The target is a DUF5655 domain-containing protein from Chryseobacterium.

Target sequence: METITQHQKQFQYAEAYISDMLMLKNIFLETQHLKKADHSFGLPFLLAKNDREVIAFASLIVNEKEKISFKIYDKNSMTEAEKRNFSSRAERYCRNNQTPNFQDPEQLKSSISSMISWLNTE

Starting minibinder sequence: NNLSEKELAKIKLERRLKAIEKYMEESEEDEEEELSEEELLEEIKEIVKLIAIVEGLPISKRNLEFIIIITYNGYILIKKFRKQQ

All structures and binding effects described here are computed predictions, and none is an experimental measurement.

## Q85->M

What does Q85->M do at the binder's C-terminus? Predicted binding is essentially unchanged. Neither glutamine nor methionine keeps up a contact with the target here, so the extra hydrophobicity probably has nothing to act on. The starting design remains the parent, the best design so far, from which each mutant is made.

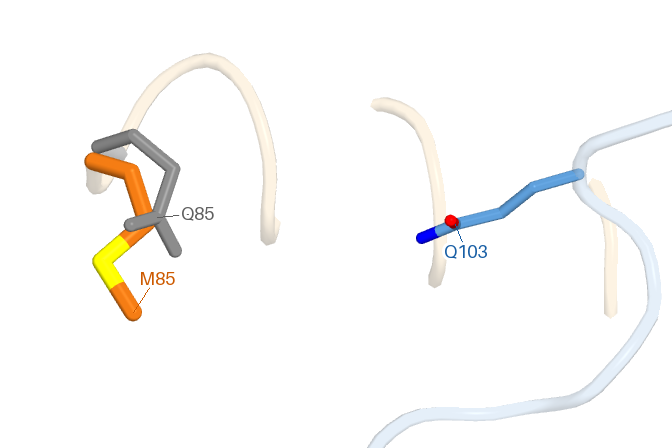
Q85->M is shown with target Q103, the old side chain in gray, the new one in orange and the target in blue. These views use one predicted model apiece and draw its polar contacts as dashes; the discussion ignores those that don't recur across predictions.

## R62->E

Does reversing a charge in binder helix 3, with R62->E, matter? It is expected to enhance affinity. The arginine sits close to the target's K25, which is also positive, whereas glutamate forms a salt bridge with it. Relief of that repulsion is a likely reason for the gain. This mutant becomes the parent.

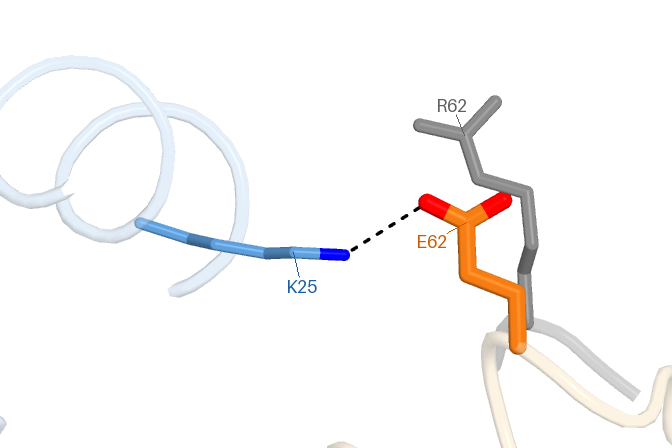
R62->E is shown with target K25.

## P58->K and F81->W

What if P58->K, in a binder loop, is paired with F81->W in helix 3? Predicted binding stays about level. Position 58 hydrogen-bonds to target N120 through its backbone, which lysine can do as well as proline. Tryptophan keeps the phenylalanine's contact with target I68 and also reaches N97, to no evident benefit. Neither substitution is kept.

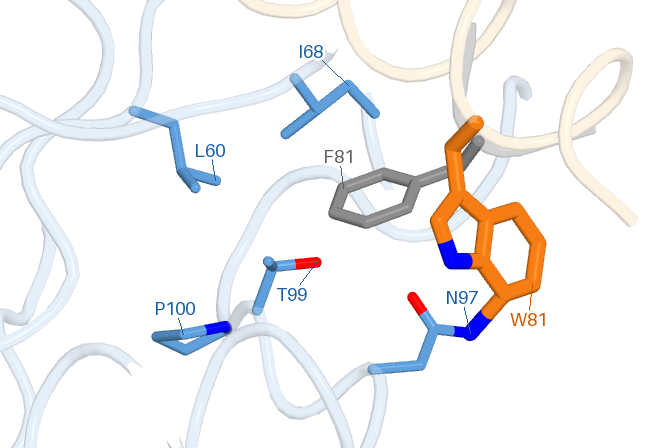
F81->W is shown with target L60, I68, N97, T99 and P100.

## F81->W

How does F81->W fare alone? Again, little change in affinity is expected. The larger ring now lies against target L60 as well as I68, but phenylalanine seems to supply all that this position needs. The parent stays.

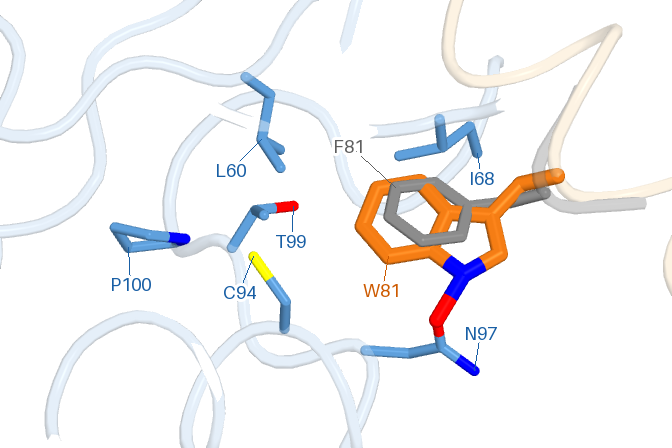
F81->W appears among target L60, I68, C94, N97, T99 and P100.

## I20->Y

What comes of placing an aromatic ring in binder helix 1 with I20->Y? Predicted binding is improved. Isoleucine only grazes target L108, while tyrosine rests against it. The longer side chain probably closes a gap and covers more of this hydrophobic residue. Y20 is carried forward.

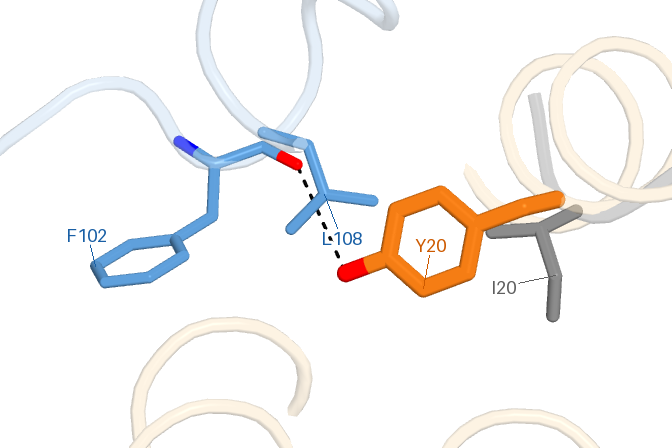
I20->Y is shown with target F102 and L108.

## I67->M

Can one hydrophobic residue stand in for another, as with I67->M in binder helix 3? Here predicted binding is sharply reduced. Isoleucine nestles among target I112, M115, I116 and L119, and methionine retains only L119. This face of the target helix appears to need a compact, branched shape that the flexible methionine lacks. The parent keeps I67.

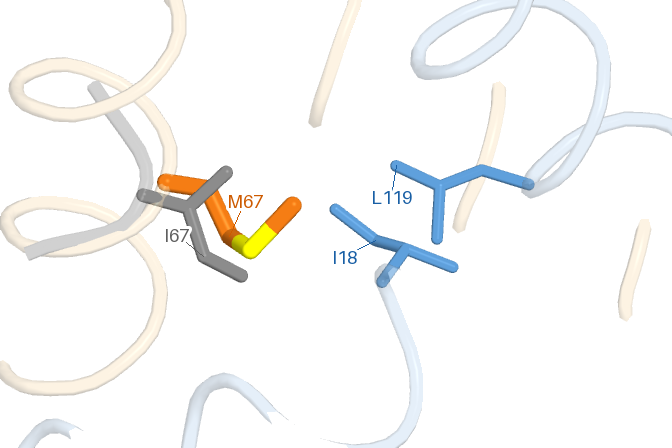
I67->M is shown with target I18 and L119, the old binder laid onto the new pose.

## I78->A

What happens when I78->A trims a side chain farther along the same binder helix? Predicted binding is greatly improved. Isoleucine contacts target F102, whereas alanine sits against target Q103 and makes a backbone hydrogen bond to it.

Elsewhere, binder L17 moves from target K109 to P105, binder I47 and F81 reach target L108 and N97 respectively, and binder I67 loses target I112. Such scattered changes suggest that removing bulk lets the whole binder settle differently. This mutant is the new parent.

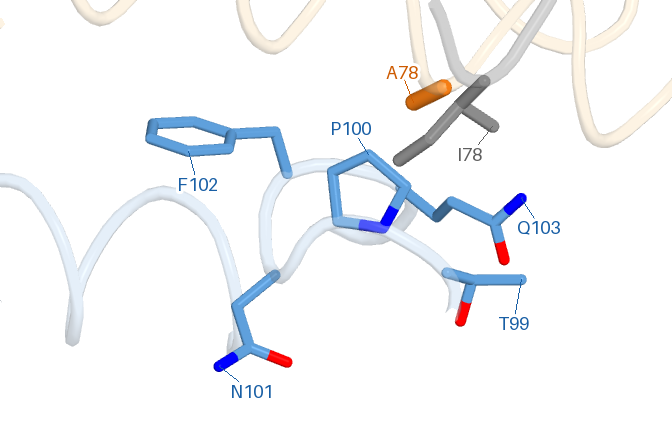
I78->A is shown with target T99, P100, N101, F102 and Q103.

## K80->A

And another alanine nearby, K80->A? Expected affinity hardly moves. Alanine still touches target V62 and I68 but gives up the lysine's salt bridge with target E66, so that pairing seems dispensable. Binder A78 also loses its backbone hydrogen bond, while binder T71 gains target I112. The parent retains K80.

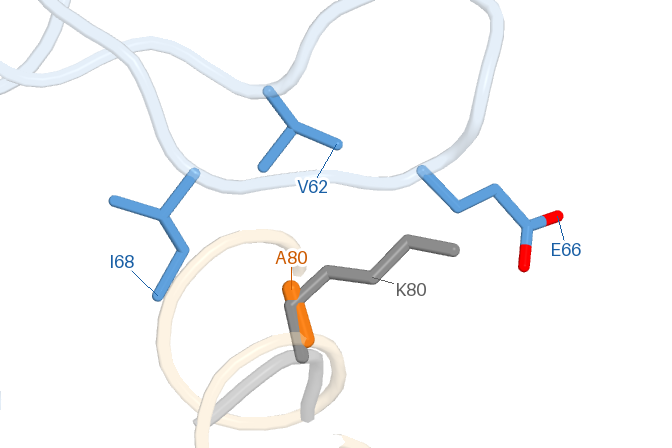
K80->A appears with target V62, E66 and I68.

## L17->F and L57->E

How does the binder respond to L17->F in helix 1 together with L57->E in a loop? The pair is expected to enhance affinity. Where leucine 17 meets only target P105, phenylalanine spans P105, L108 and K109. Glutamate 57 preserves its predecessor's contact with target I116 and adds a hydrogen bond to N120. Either change could account for the gain, and both pass into the new parent.

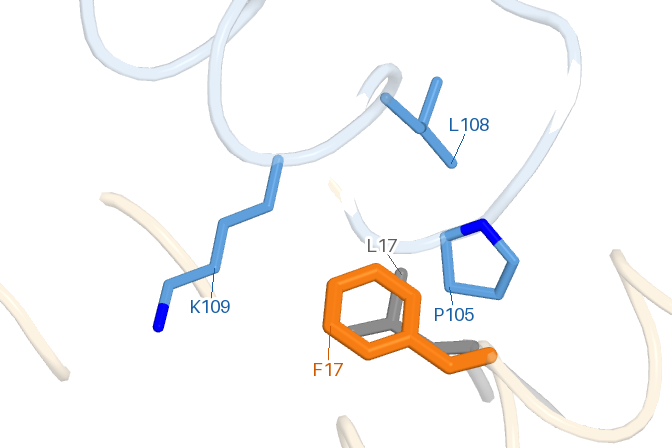
L17->F is shown with target P105, L108 and K109.

## V48->Y

What does an aromatic ring do in binder helix 2, with V48->Y? Predicted binding drops steeply. Tyrosine adds target I116 to the valine's contact with I112, but binder F17, Y20 and I47 lose target P105, D104 and L108 respectively. The ring may be too bulky for this site, displacing its neighbors even as new contacts form. V48 stays.

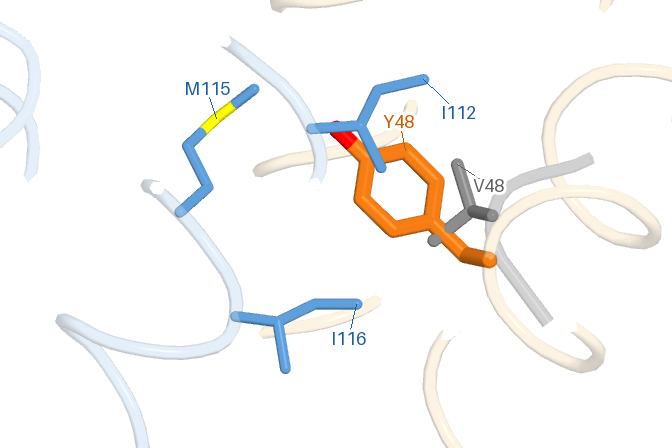
V48->Y is shown with target I112, M115 and I116.

## I67->W

Suppose binder position 67 takes a much larger side chain, through I67->W: what follows? Affinity is expected to be greatly reduced. Tryptophan keeps target M115 and L119 and reaches I18 and M21, but lets go of I116. Binder F17, Y20 and I47 lose contacts too. As with methionine, hydrophobicity seems unable to replace isoleucine's fit, and the mutant is set aside.

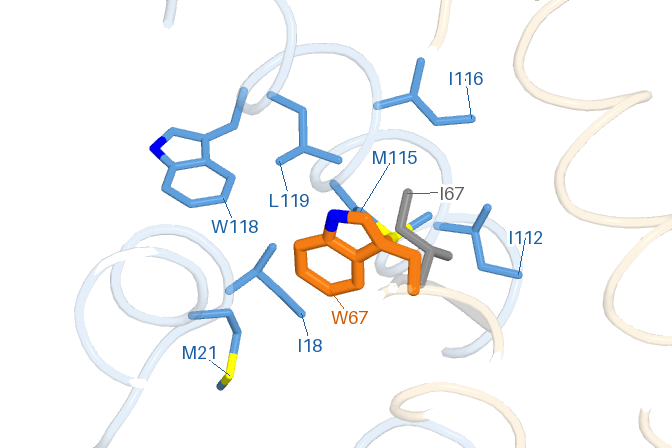
I67->W appears among target I18, M21, I112, M115, I116, W118 and L119.

## T71->W and I76->D

What about T71->W and I76->D together in binder helix 3? Predicted binding is much reduced. Position 71 keeps target I112 but trades F102 for L108, while binder Y20 loses L108, D104 and its hydrogen bond to the target's F102 backbone. Aspartate scarcely reaches target V62, which the isoleucine lay against. Crowding of Y20, a charge beside a hydrophobic residue, or both may be responsible. Neither substitution is carried forward.

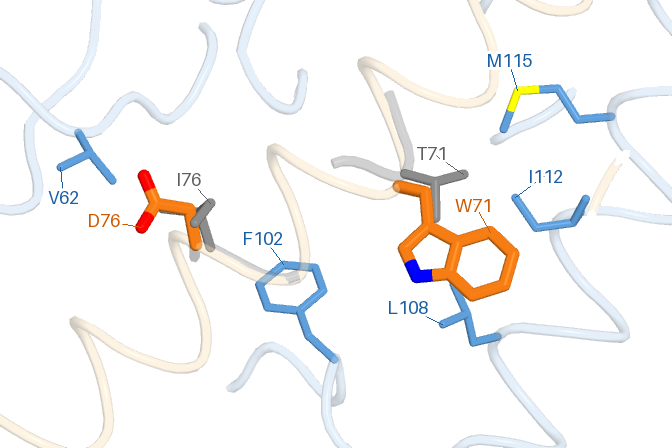
T71->W and I76->D are shown with target V62, F102, L108, I112 and M115.

## I47->M and V48->E

How do the adjacent substitutions I47->M and V48->E fare in binder helix 2? They are expected to reduce affinity substantially. Position 47 still touches target L108 and position 48 still touches target I112, so their contacts alone do not explain the loss. Burying glutamate's charge against I112 is a plausible cost, although methionine may contribute. The parent stands.

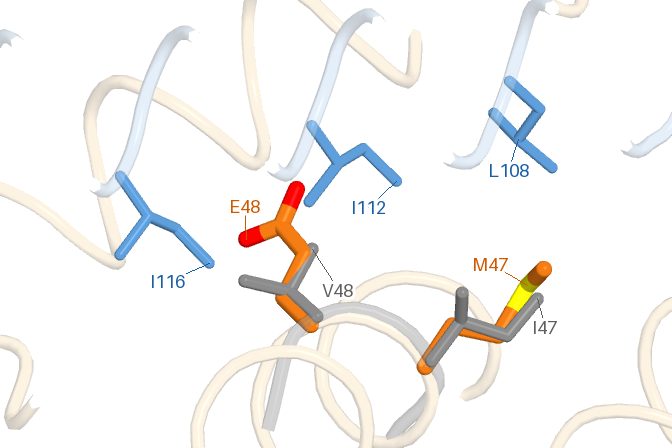
V48->E and I47->M are shown with target L108, I112 and I116.

## I47->L

Does a swap between isomers, I47->L, make any difference? It does: predicted binding is reduced. Isoleucine sits against target L108, which leucine only brushes, and binder R82 loses its hydrogen bond to target Q103. Moving the side chain's branch point probably loosens the fit. I47 is retained.

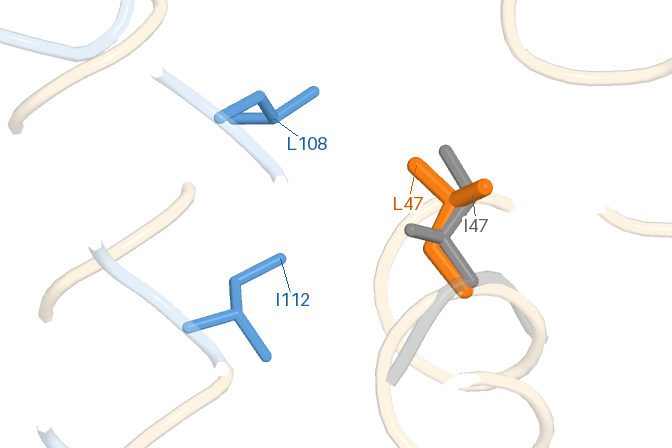
I47->L appears with target L108 and I112.

## F17->Y and P58->A

What results from F17->Y in binder helix 1 combined with P58->A in the loop? Predicted binding is about the same. Tyrosine covers target P105, L108 and K109 just as phenylalanine does, and alanine maintains the backbone hydrogen bond to target N120. The ring and the backbone, apparently the useful parts, both survive. The parent is not replaced.

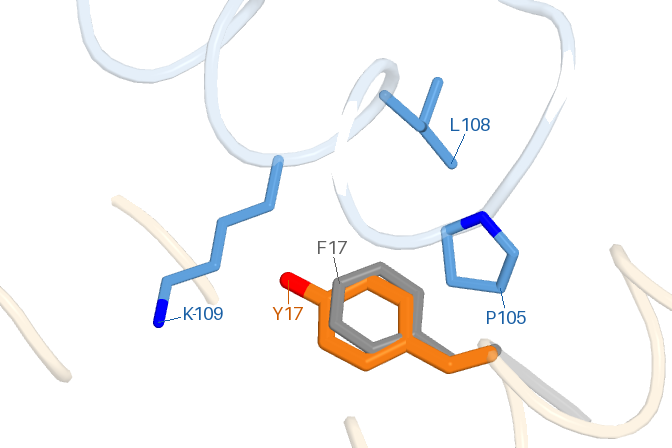
F17->Y is shown with target P105, L108 and K109.

## E62->Q

What if E62->Q makes this position in binder helix 3 neutral? No appreciable change in affinity is predicted. The salt bridge with target K25 disappears and glutamine makes only marginal contact, which suggests that the bridge itself contributes little. E62 stays in the parent.

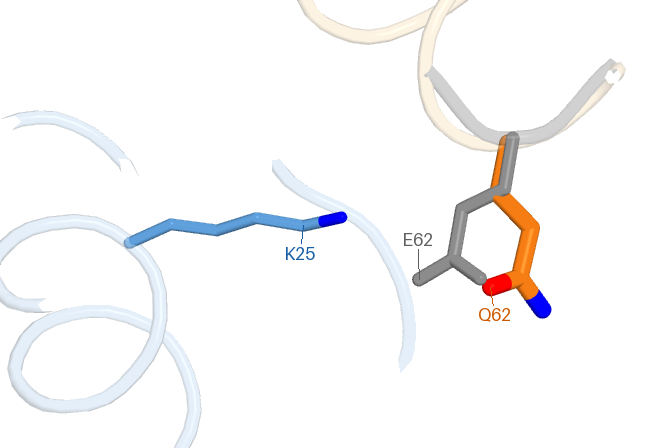
E62->Q is shown with target K25.

## E57->N

How does the binder's loop take the shorter, uncharged side chain of E57->N? Predicted binding is effectively unchanged. Like glutamate, asparagine touches target I116 and hydrogen-bonds to N120, so a negative charge seems unnecessary here. The parent keeps E57.

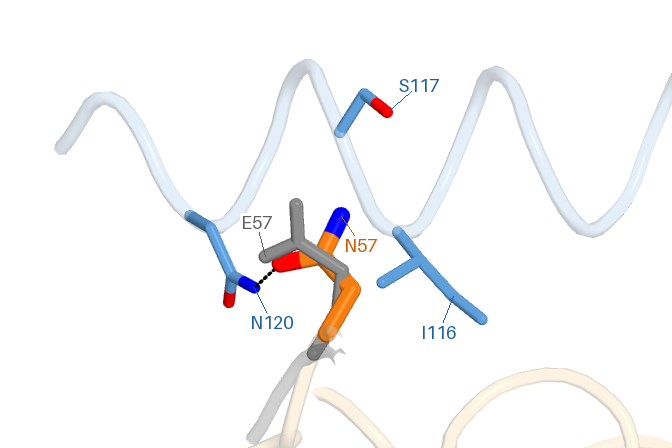
E57->N appears with target I116, S117 and N120.

## E62->R

What does E62->R, restoring the starting residue, do in the present parent? Predicted binding is strongly reduced. The salt bridge is gone and arginine hardly meets target K25, while binder Y20, I47 and F81 lose target D104, L108 and T99 respectively. Since neutral glutamine is tolerated, the likely problem is a positive charge near K25. The substitution is dropped.

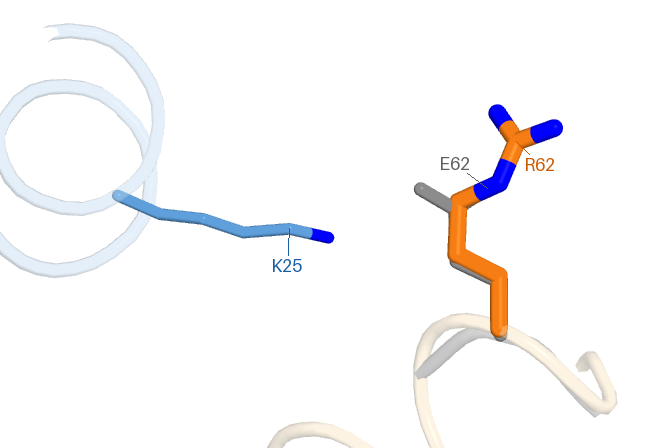
E62->R is shown with target K25.

## What this target wants

The best design of the series carries L17->F, I20->Y, L57->E, R62->E and I78->A. Its predicted binding is greatly improved over the start, and its interface is modelled with confidence.

Final sequence: NNLSEKELAKIKLERRFKAYEKYMEESEEDEEEELSEEELLEEIKEIVKLIAIVEGEPISKENLEFIIIITYNGYILAKKFRKQQ

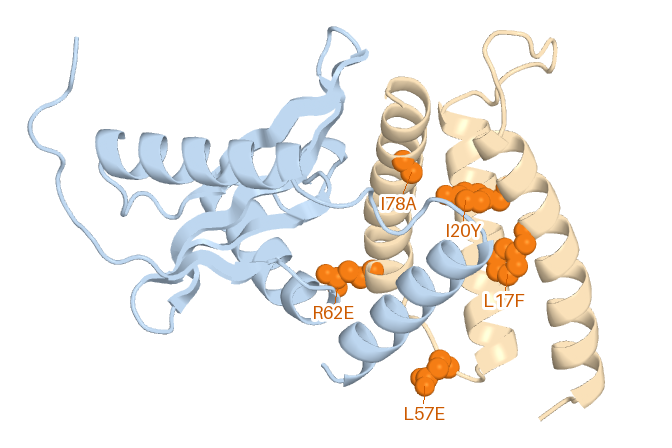
The whole final complex is shown with the target in pale blue, the binder in pale orange and the side chains that differ from the start as orange spheres.

The predictions favor a closely fitted hydrophobic interface built around binder helix 3. Its F66 and I70 cover target M21 and F41, and its L77 lies on the strands bearing target L43, L60 and I68, although these three binder positions are not varied here. Against the target helix running from P105 to N120, the favored binder residues are aromatics at 17 and 20 and the branched I47, V48 and I67. Beside the target's F102 and Q103 loop, a small alanine at binder position 78 is much preferred to isoleucine.

The binder's polar positions allow more latitude in the models: glutamate or glutamine at 62, and glutamate or asparagine at 57 for a hydrogen bond to target N120. The predictions argue against a positive charge facing target K25, a bulky ring at binder position 48, and reshaping the isoleucines at 47 and 67. Acidic residues at 48 or 76 and tryptophan at 71 also warrant caution, though each is seen only alongside a second substitution.